User: The target is the (R)-stereoselective amidase from Saccharicrinis fermentans: MFVTPDKQVRYYDKRHLFSPGQEDLHYTQGKQRTVLTYKGVRILPQICYDLRFPVWSRNGSDYDLAIYVANWPTVRKDVWDVLLKARAIENQCYVCAVNRVGEGGGIHYSGASQVIDFKGRVLLNMNHKFNSIAYCRLDMLSLVSFRKKFPTYSDADDFTLFLD

The starting design is a 74-residue minibinder: QDREELVIFLDEDGNLIFIFYIRNADGKSRRTGAIVLYEKDGTITAVLAQFPPDDDDDDSDEERLEAVLDAVRR

The predicted pose of the binder on its target:
Amino acid sequence: MFVTPDKQVRYYDKRHLFSPGQEDLHYTQGKQRTVLTYKGVRILPQICYDLRFPVWSRNGSDYDLAIYVANWPTVRKDVWDVLLKARAIENQCYVCAVNRVGEGGGIHYSGASQVIDFKGRVLLNMNHKFNSIAYCRLDMLSLVSFRKKFPTYSDADDFTLFLD
Amino acid sequence: QDREELVIFLDEDGNLIFIFYIRNADGKSRRTGAIVLYEKDGTITAVLAQFPPDDDDDDSDEERLEAVLDAVRR
């Protein structure tokens, strides 16, 4: 375990970042929306099913990067590609999304892990590459400039979620 | 039967690591993907990794994570 003495380290405290397996109370069940901060970048992590439900991810000006991790089947790859772009555009954020490749339980998975910018441009697409690793730089200053020029998030409606 | 879990942690070098697991009822976990965020010279870089589920190969989980961390090197 390693923690800096800085007070801002509480976003990296032992409950959320250094306690693997404790996160199922916060992430595996999907009942709470948690934003992390890393080096000034505000990050909303989401799992698979969250991609279909835009209300949960609707940006109230509190994140810059959405993370999606998924086991998304090949037969629905077109939905994966469209929704990731939509989430980046509508929330004016970067999207980094990782999907599995291979087969499991008779289901085929094509990967198509990708990075999408805040205009919906695909910066990286890993396609079907097996055991693949790729990287992409995120230009956070361009995001800030874009939001100043087109502050559409300030026009968003207020809403209330009923989770039962 | 299987549960999906996202584990997030900060490593000793200050990289922010996201690992996605499938955890079955037996408690066995299989990694299916990872994201690493790191900062160098004021720039954030995302490293994405996509994997097939690891079906019983004890060494592949550690090898996959090490390969992702090696990709962070300069």

Where do they meet?

Expert: Mostly along strands. The binder's first three strands cover hydrophobic target residues such as I43, I47, I67 and V69, next to the target's polar N71. Its fourth strand pairs backbone to backbone with target S132, A134, C136 and L138. Every structure and binding outcome here is a computed prediction, not a measurement.

User: Call the best design so far the template, and make each set of binder mutations on it. What do I22Q and T45F do?

Expert: The design ranks about the same, so the template stays. On strand 2, I22 rests against target N71 and R100, whereas glutamine hydrogen-bonds to R100. On strand 4, position 45 swaps its packing from target Y135 to R137. These look like even trades.

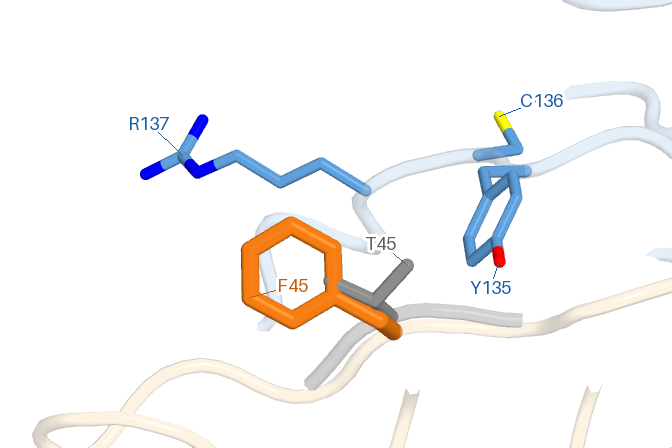
T45F is shown with the old side chain gray, the new one orange, and target Y135, C136 and R137 blue. These views use one predicted model apiece and draw its polar contacts as dashes; only those that persist from model to model count as bonds in the text.

User: And N15D with L48F?

Expert: Computed binding holds level, and neither is kept. Position 15 only grazes target Y38 either way. On strand 4, F48 keeps the backbone pairing with target A134 but exchanges target V98, S113 and Q114 for C96, A97 and L124 as the pose shifts. A larger hydrophobic group seems tolerated here.

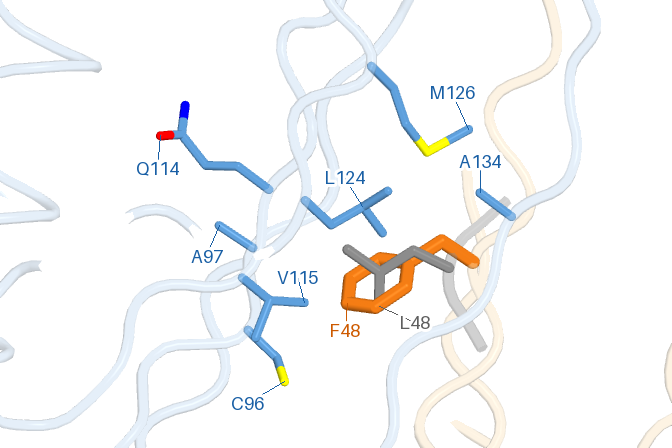
L48F appears among target C96, A97, V115 and L124.

User: What about L6H, L37T and A67D?

Expert: This design ranks worse. On strand 1, H6 retains target I47 but loses V69. On strand 3, T37 retains target Y38 but loses I43 and L65. In the helix, D67 gives up a faint touch on target I133. Polar replacements probably suit these greasy surfaces poorly, though no single mutation can be blamed.

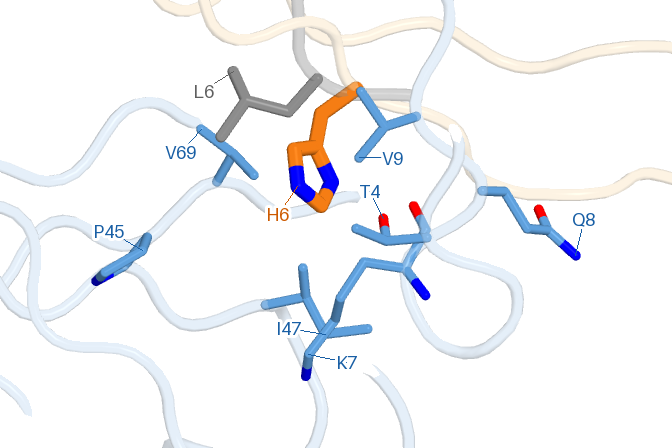
L6H is drawn with target P45, I47 and V69.

User: How do V47L, F51Y and V68M fare?

Expert: The ranking hardly moves. L47 on strand 4 adds target I133 to its contact with Y135, while M68 in the helix largely lets go of that same I133, perhaps cancelling the gain. Position 51 stays marginal with either ring.

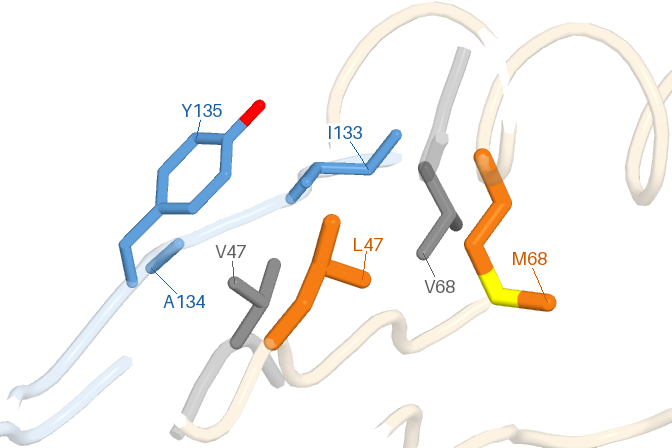
V47L and V68M are shown beside target I133 and Y135.

User: What happens with E4T and F20N?

Expert: Computed binding goes up, and this becomes the template. On strand 1, T4 hydrogen-bonds to target N71 as glutamate does, but also nestles against target I47, V69 and A70. On strand 2, N20 gives up the ring's broad packing, stays on target V69 and bonds to the backbone of target A70. Binder Y21 and T32 also gain hydrogen bonds to target N71. Compact polar side chains may let this region fit more closely, but the credit belongs to the pair.

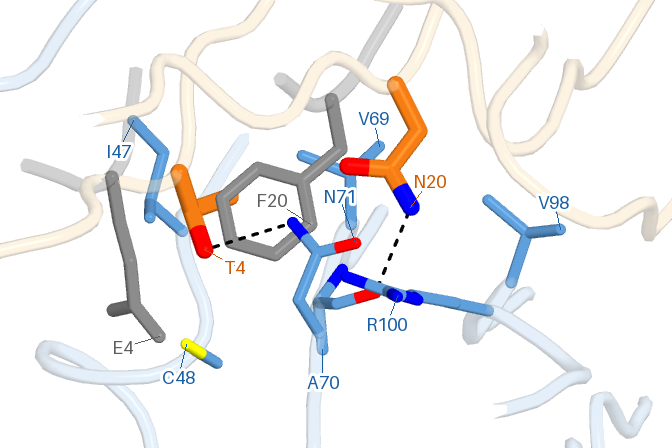
E4T and F20N appear with target I47, V69, A70 and N71.

User: And T4E, N20L and T43A on that template?

Expert: The design ranks worse. E4 keeps its bond to target N71 without threonine's packing. L20 touches target V69 and A70, but its side chain cannot hydrogen-bond. The pose shifts, and binder Y21 loses its bond to target N71. A43 still meets target R137, so the weakened network around binder positions 4 and 20 is the likelier cause.

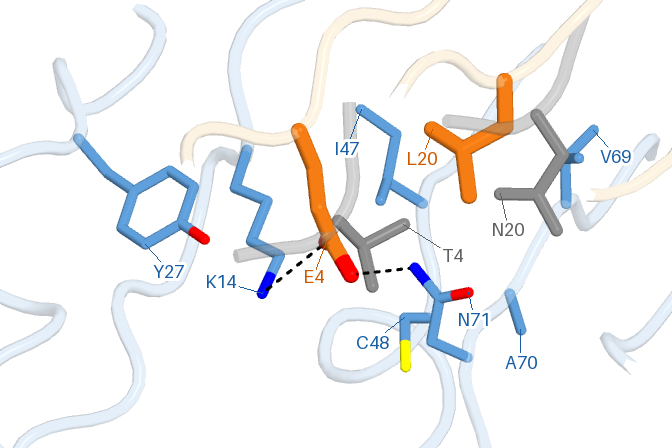
T4E and N20L are drawn near target I47, V69, A70 and N71.

User: What do R3F, L48F and Q50F give?

Expert: Computed binding goes down. Position 3 stays off the target, and F48 broadens its packing. On strand 4, F50 lies against target V101 and M126 as glutamine does, but loses the hydrogen bonds to target S113, M126, K129, N131 and S132. Since L48F is tolerated in an earlier design, Q50F is the main suspect.

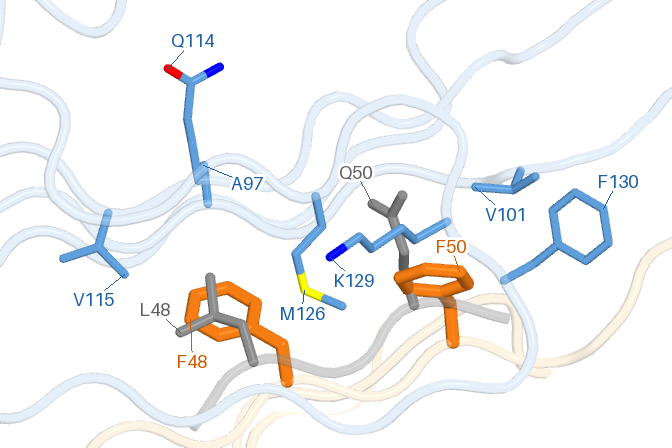
L48F and Q50F are shown with target V101, V115, M126 and K129.

User: How about D11E, F18K and R64K?

Expert: That ranks far worse. Binder F18 on strand 2 sits against target L36, I43 and I67, while lysine finds no lasting partner. The pose shifts, and binder T4 loses target V69 and N71. E11 and K64 make only glancing contacts. Replacing a ring on a hydrophobic patch with a charge plausibly does most of the damage.

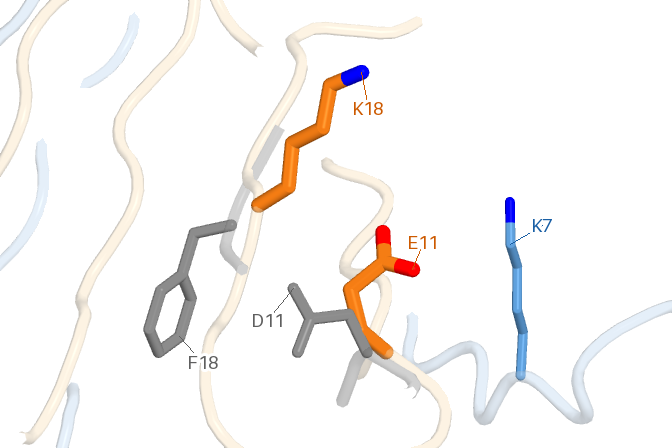
F18K and D11E appear with target K7, the old binder laid onto the new pose.

User: What about L6W, R23N and A49V?

Expert: Computed binding drops sharply. W6 keeps leucine's contacts with target I47 and V69 and adds others, including P45, I67 and Y68. However, the pose shifts, and binder T4 leaves target I47, V69 and N71. Contacts at positions 23 and 49 are unchanged. The bulky indole may gain its own contacts by displacing its neighbors.

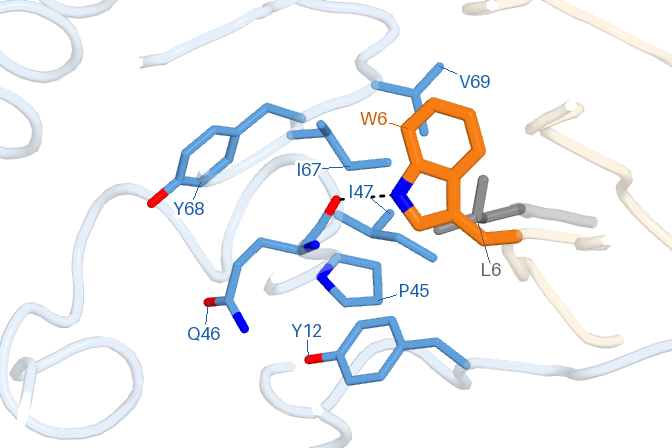
L6W is drawn among target Y12, P45, I47, I67 and V69.

User: And D11K with T45P?

Expert: The pair ranks worse. K11 merely brushes target Q22, and P45, like threonine, only skims target C136 and R137. These contacts explain little. Proline lacks a backbone NH and fits strands poorly, so it may strain strand 4.

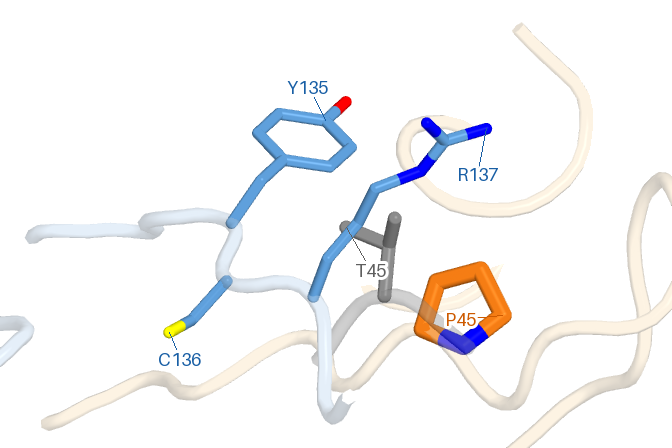
T45P is shown beside target Y135, C136 and R137.

User: What comes of F9A, P52A and D70E?

Expert: The design ranks better, and all three enter the template. In the loop after strand 4, A52 keeps proline's packing against target V101 and F130 and adds a backbone hydrogen bond to target N131. Binder Q50 gains one to the backbone of target F130. A9 only grazes the target, and E70 stays clear. Freeing the loop backbone from proline is a plausible reason, although that mutation is not isolated.

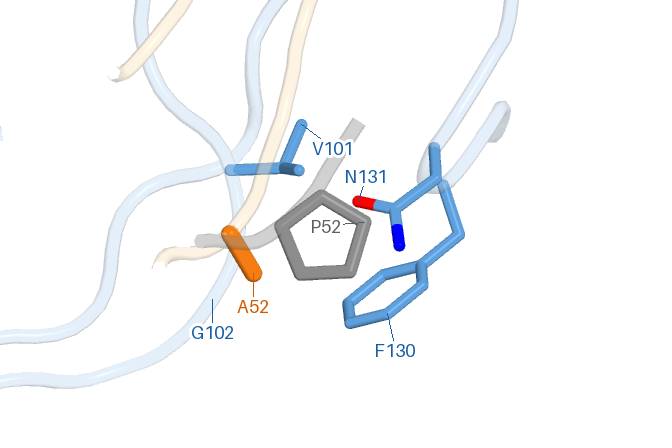
P52A appears with target V101, F130 and N131.

User: How do L10T, T45F and A49G compare with that template?

Expert: They rank about level with it. Position 10 moves its faint contact from target Y38 to target L17 and F18, and G49 remains peripheral like alanine. F45 leans on target R137 more than threonine does, with no evident benefit.

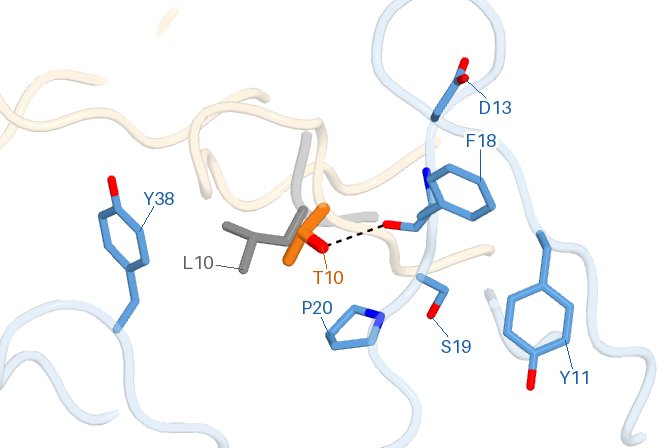
L10T is drawn with target F18 and Y38.

User: What about A49G with F51Y?

Expert: Computed binding goes down. Y51 preserves the backbone pairing with target V101, G49 loses a slight touch on target M126, and binder Q50 loses its bond to target F130. Each mutation also occurs in a design that ranks level, so the cause is unclear.

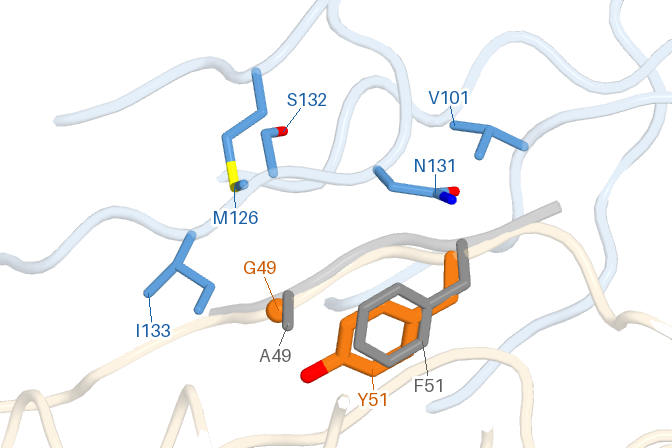
F51Y and A49G are shown near target V101, M126 and S132.

User: And L37I with V47L?

Expert: There is no real change in rank. I37 adds target I43 and I67 but loses leucine's backbone bond to target Y38. L47 again reaches target I133 as binder V68 releases it. These similar hydrophobic side chains appear interchangeable, and the template stays.

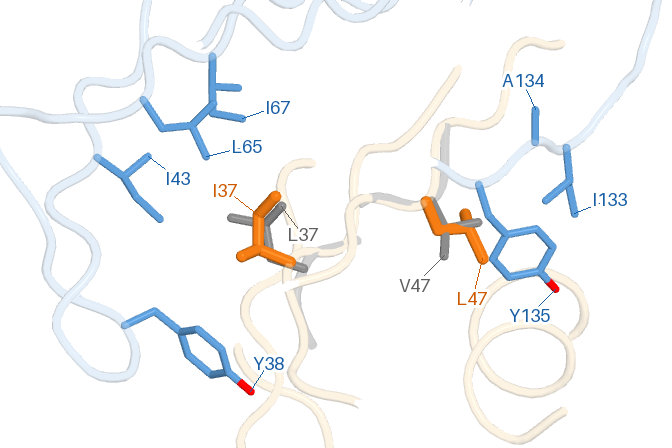
L37I and V47L appear with target Y38, I43, I67, I133 and Y135.

User: What do L10T and A49G do by themselves?

Expert: Computed binding stays about where it is. T10 drops a slight contact with target Y38, and G49 still only skims the surface. Binder Q50 loses its bond to target F130 here too, so that loss alone seems insufficient to lower a design's rank.

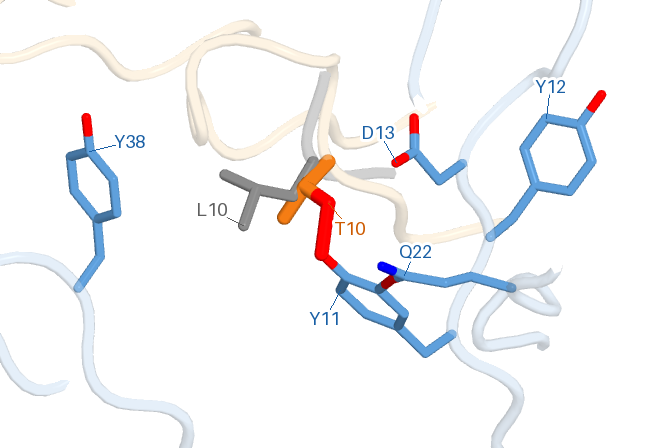
L10T is shown with target Y12, Q22 and Y38.

User: How about I17Y and N20D?

Expert: This design ranks far worse. Position 17 has no stable target contact either way. D20 still touches target V69 but loses the bond to the backbone of target A70. Binder Y21 also loses target N71, and binder T4 loses target C48 and V69. Asparagine's amide can donate a hydrogen bond, whereas charged aspartate cannot, which may undo the network. An effect of Y17 on the binder's fold remains possible.

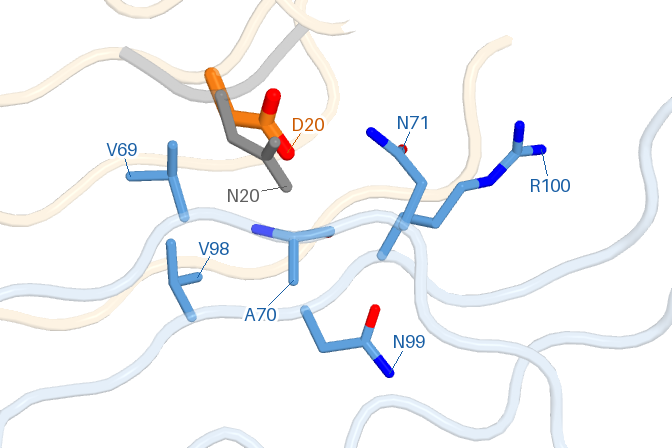
N20D is drawn beside target V69, A70 and N71.

User: And T45F, A49G and R74Q?

Expert: The ranking is essentially unchanged. F45 again settles against target R137, G49 keeps light contact with target V98, S132 and I133, and the terminal Q74 newly brushes target Y135. All three seem peripheral.

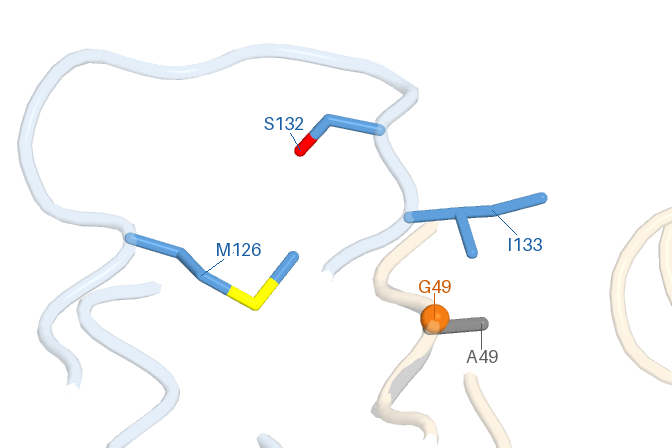
A49G appears with target M126, S132 and I133.

User: Which design is best overall?

Expert: The one carrying E4T, F9A, F20N, P52A and D70E. It ranks far better than the start, and its interface is confidently predicted: QDRTELVIALDEDGNLIFINYIRNADGKSRRTGAIVLYEKDGTITAVLAQFAPDDDDDDSDEERLEAVLEAVRR

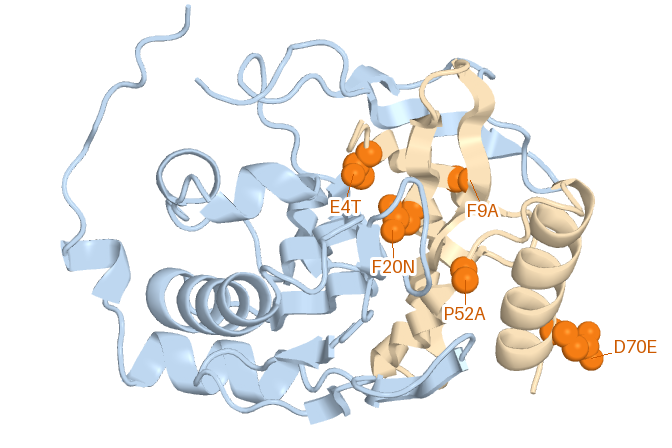
The final complex shows the target in pale blue and the binder in pale orange, with side chains changed from the start as orange spheres.

User: What does this target want from a binder?

Expert: The predictions favor a hydrophobic face with well-placed hydrogen bonds beside it. Binder L6, F18, I35 and L37 cover the patch formed by target I43, I47, L65, I67 and V69, and isoleucine also serves at 37. Binder I44, A46, L48 and Q50 pair with the target's backbone.

Near target A70 and N71, the favored combination is a compact threonine at 4 with an uncharged hydrogen-bond donor, asparagine, at 20. Near the target loop spanning M126 to N131, it is glutamine at 50 with alanine at 52. Because mutations come in groups, these individual preferences are inferences.

The predictions disfavor histidine or tryptophan at 6, lysine at 18, aspartate or a hydrophobic residue at 20, threonine at 37, proline at 45 and phenylalanine at 50. Extra packing at 45, 47 or 48 brings no computed gain, so preserving the hydrophobic face and its neighboring hydrogen bonds appears to matter more than adding bulk.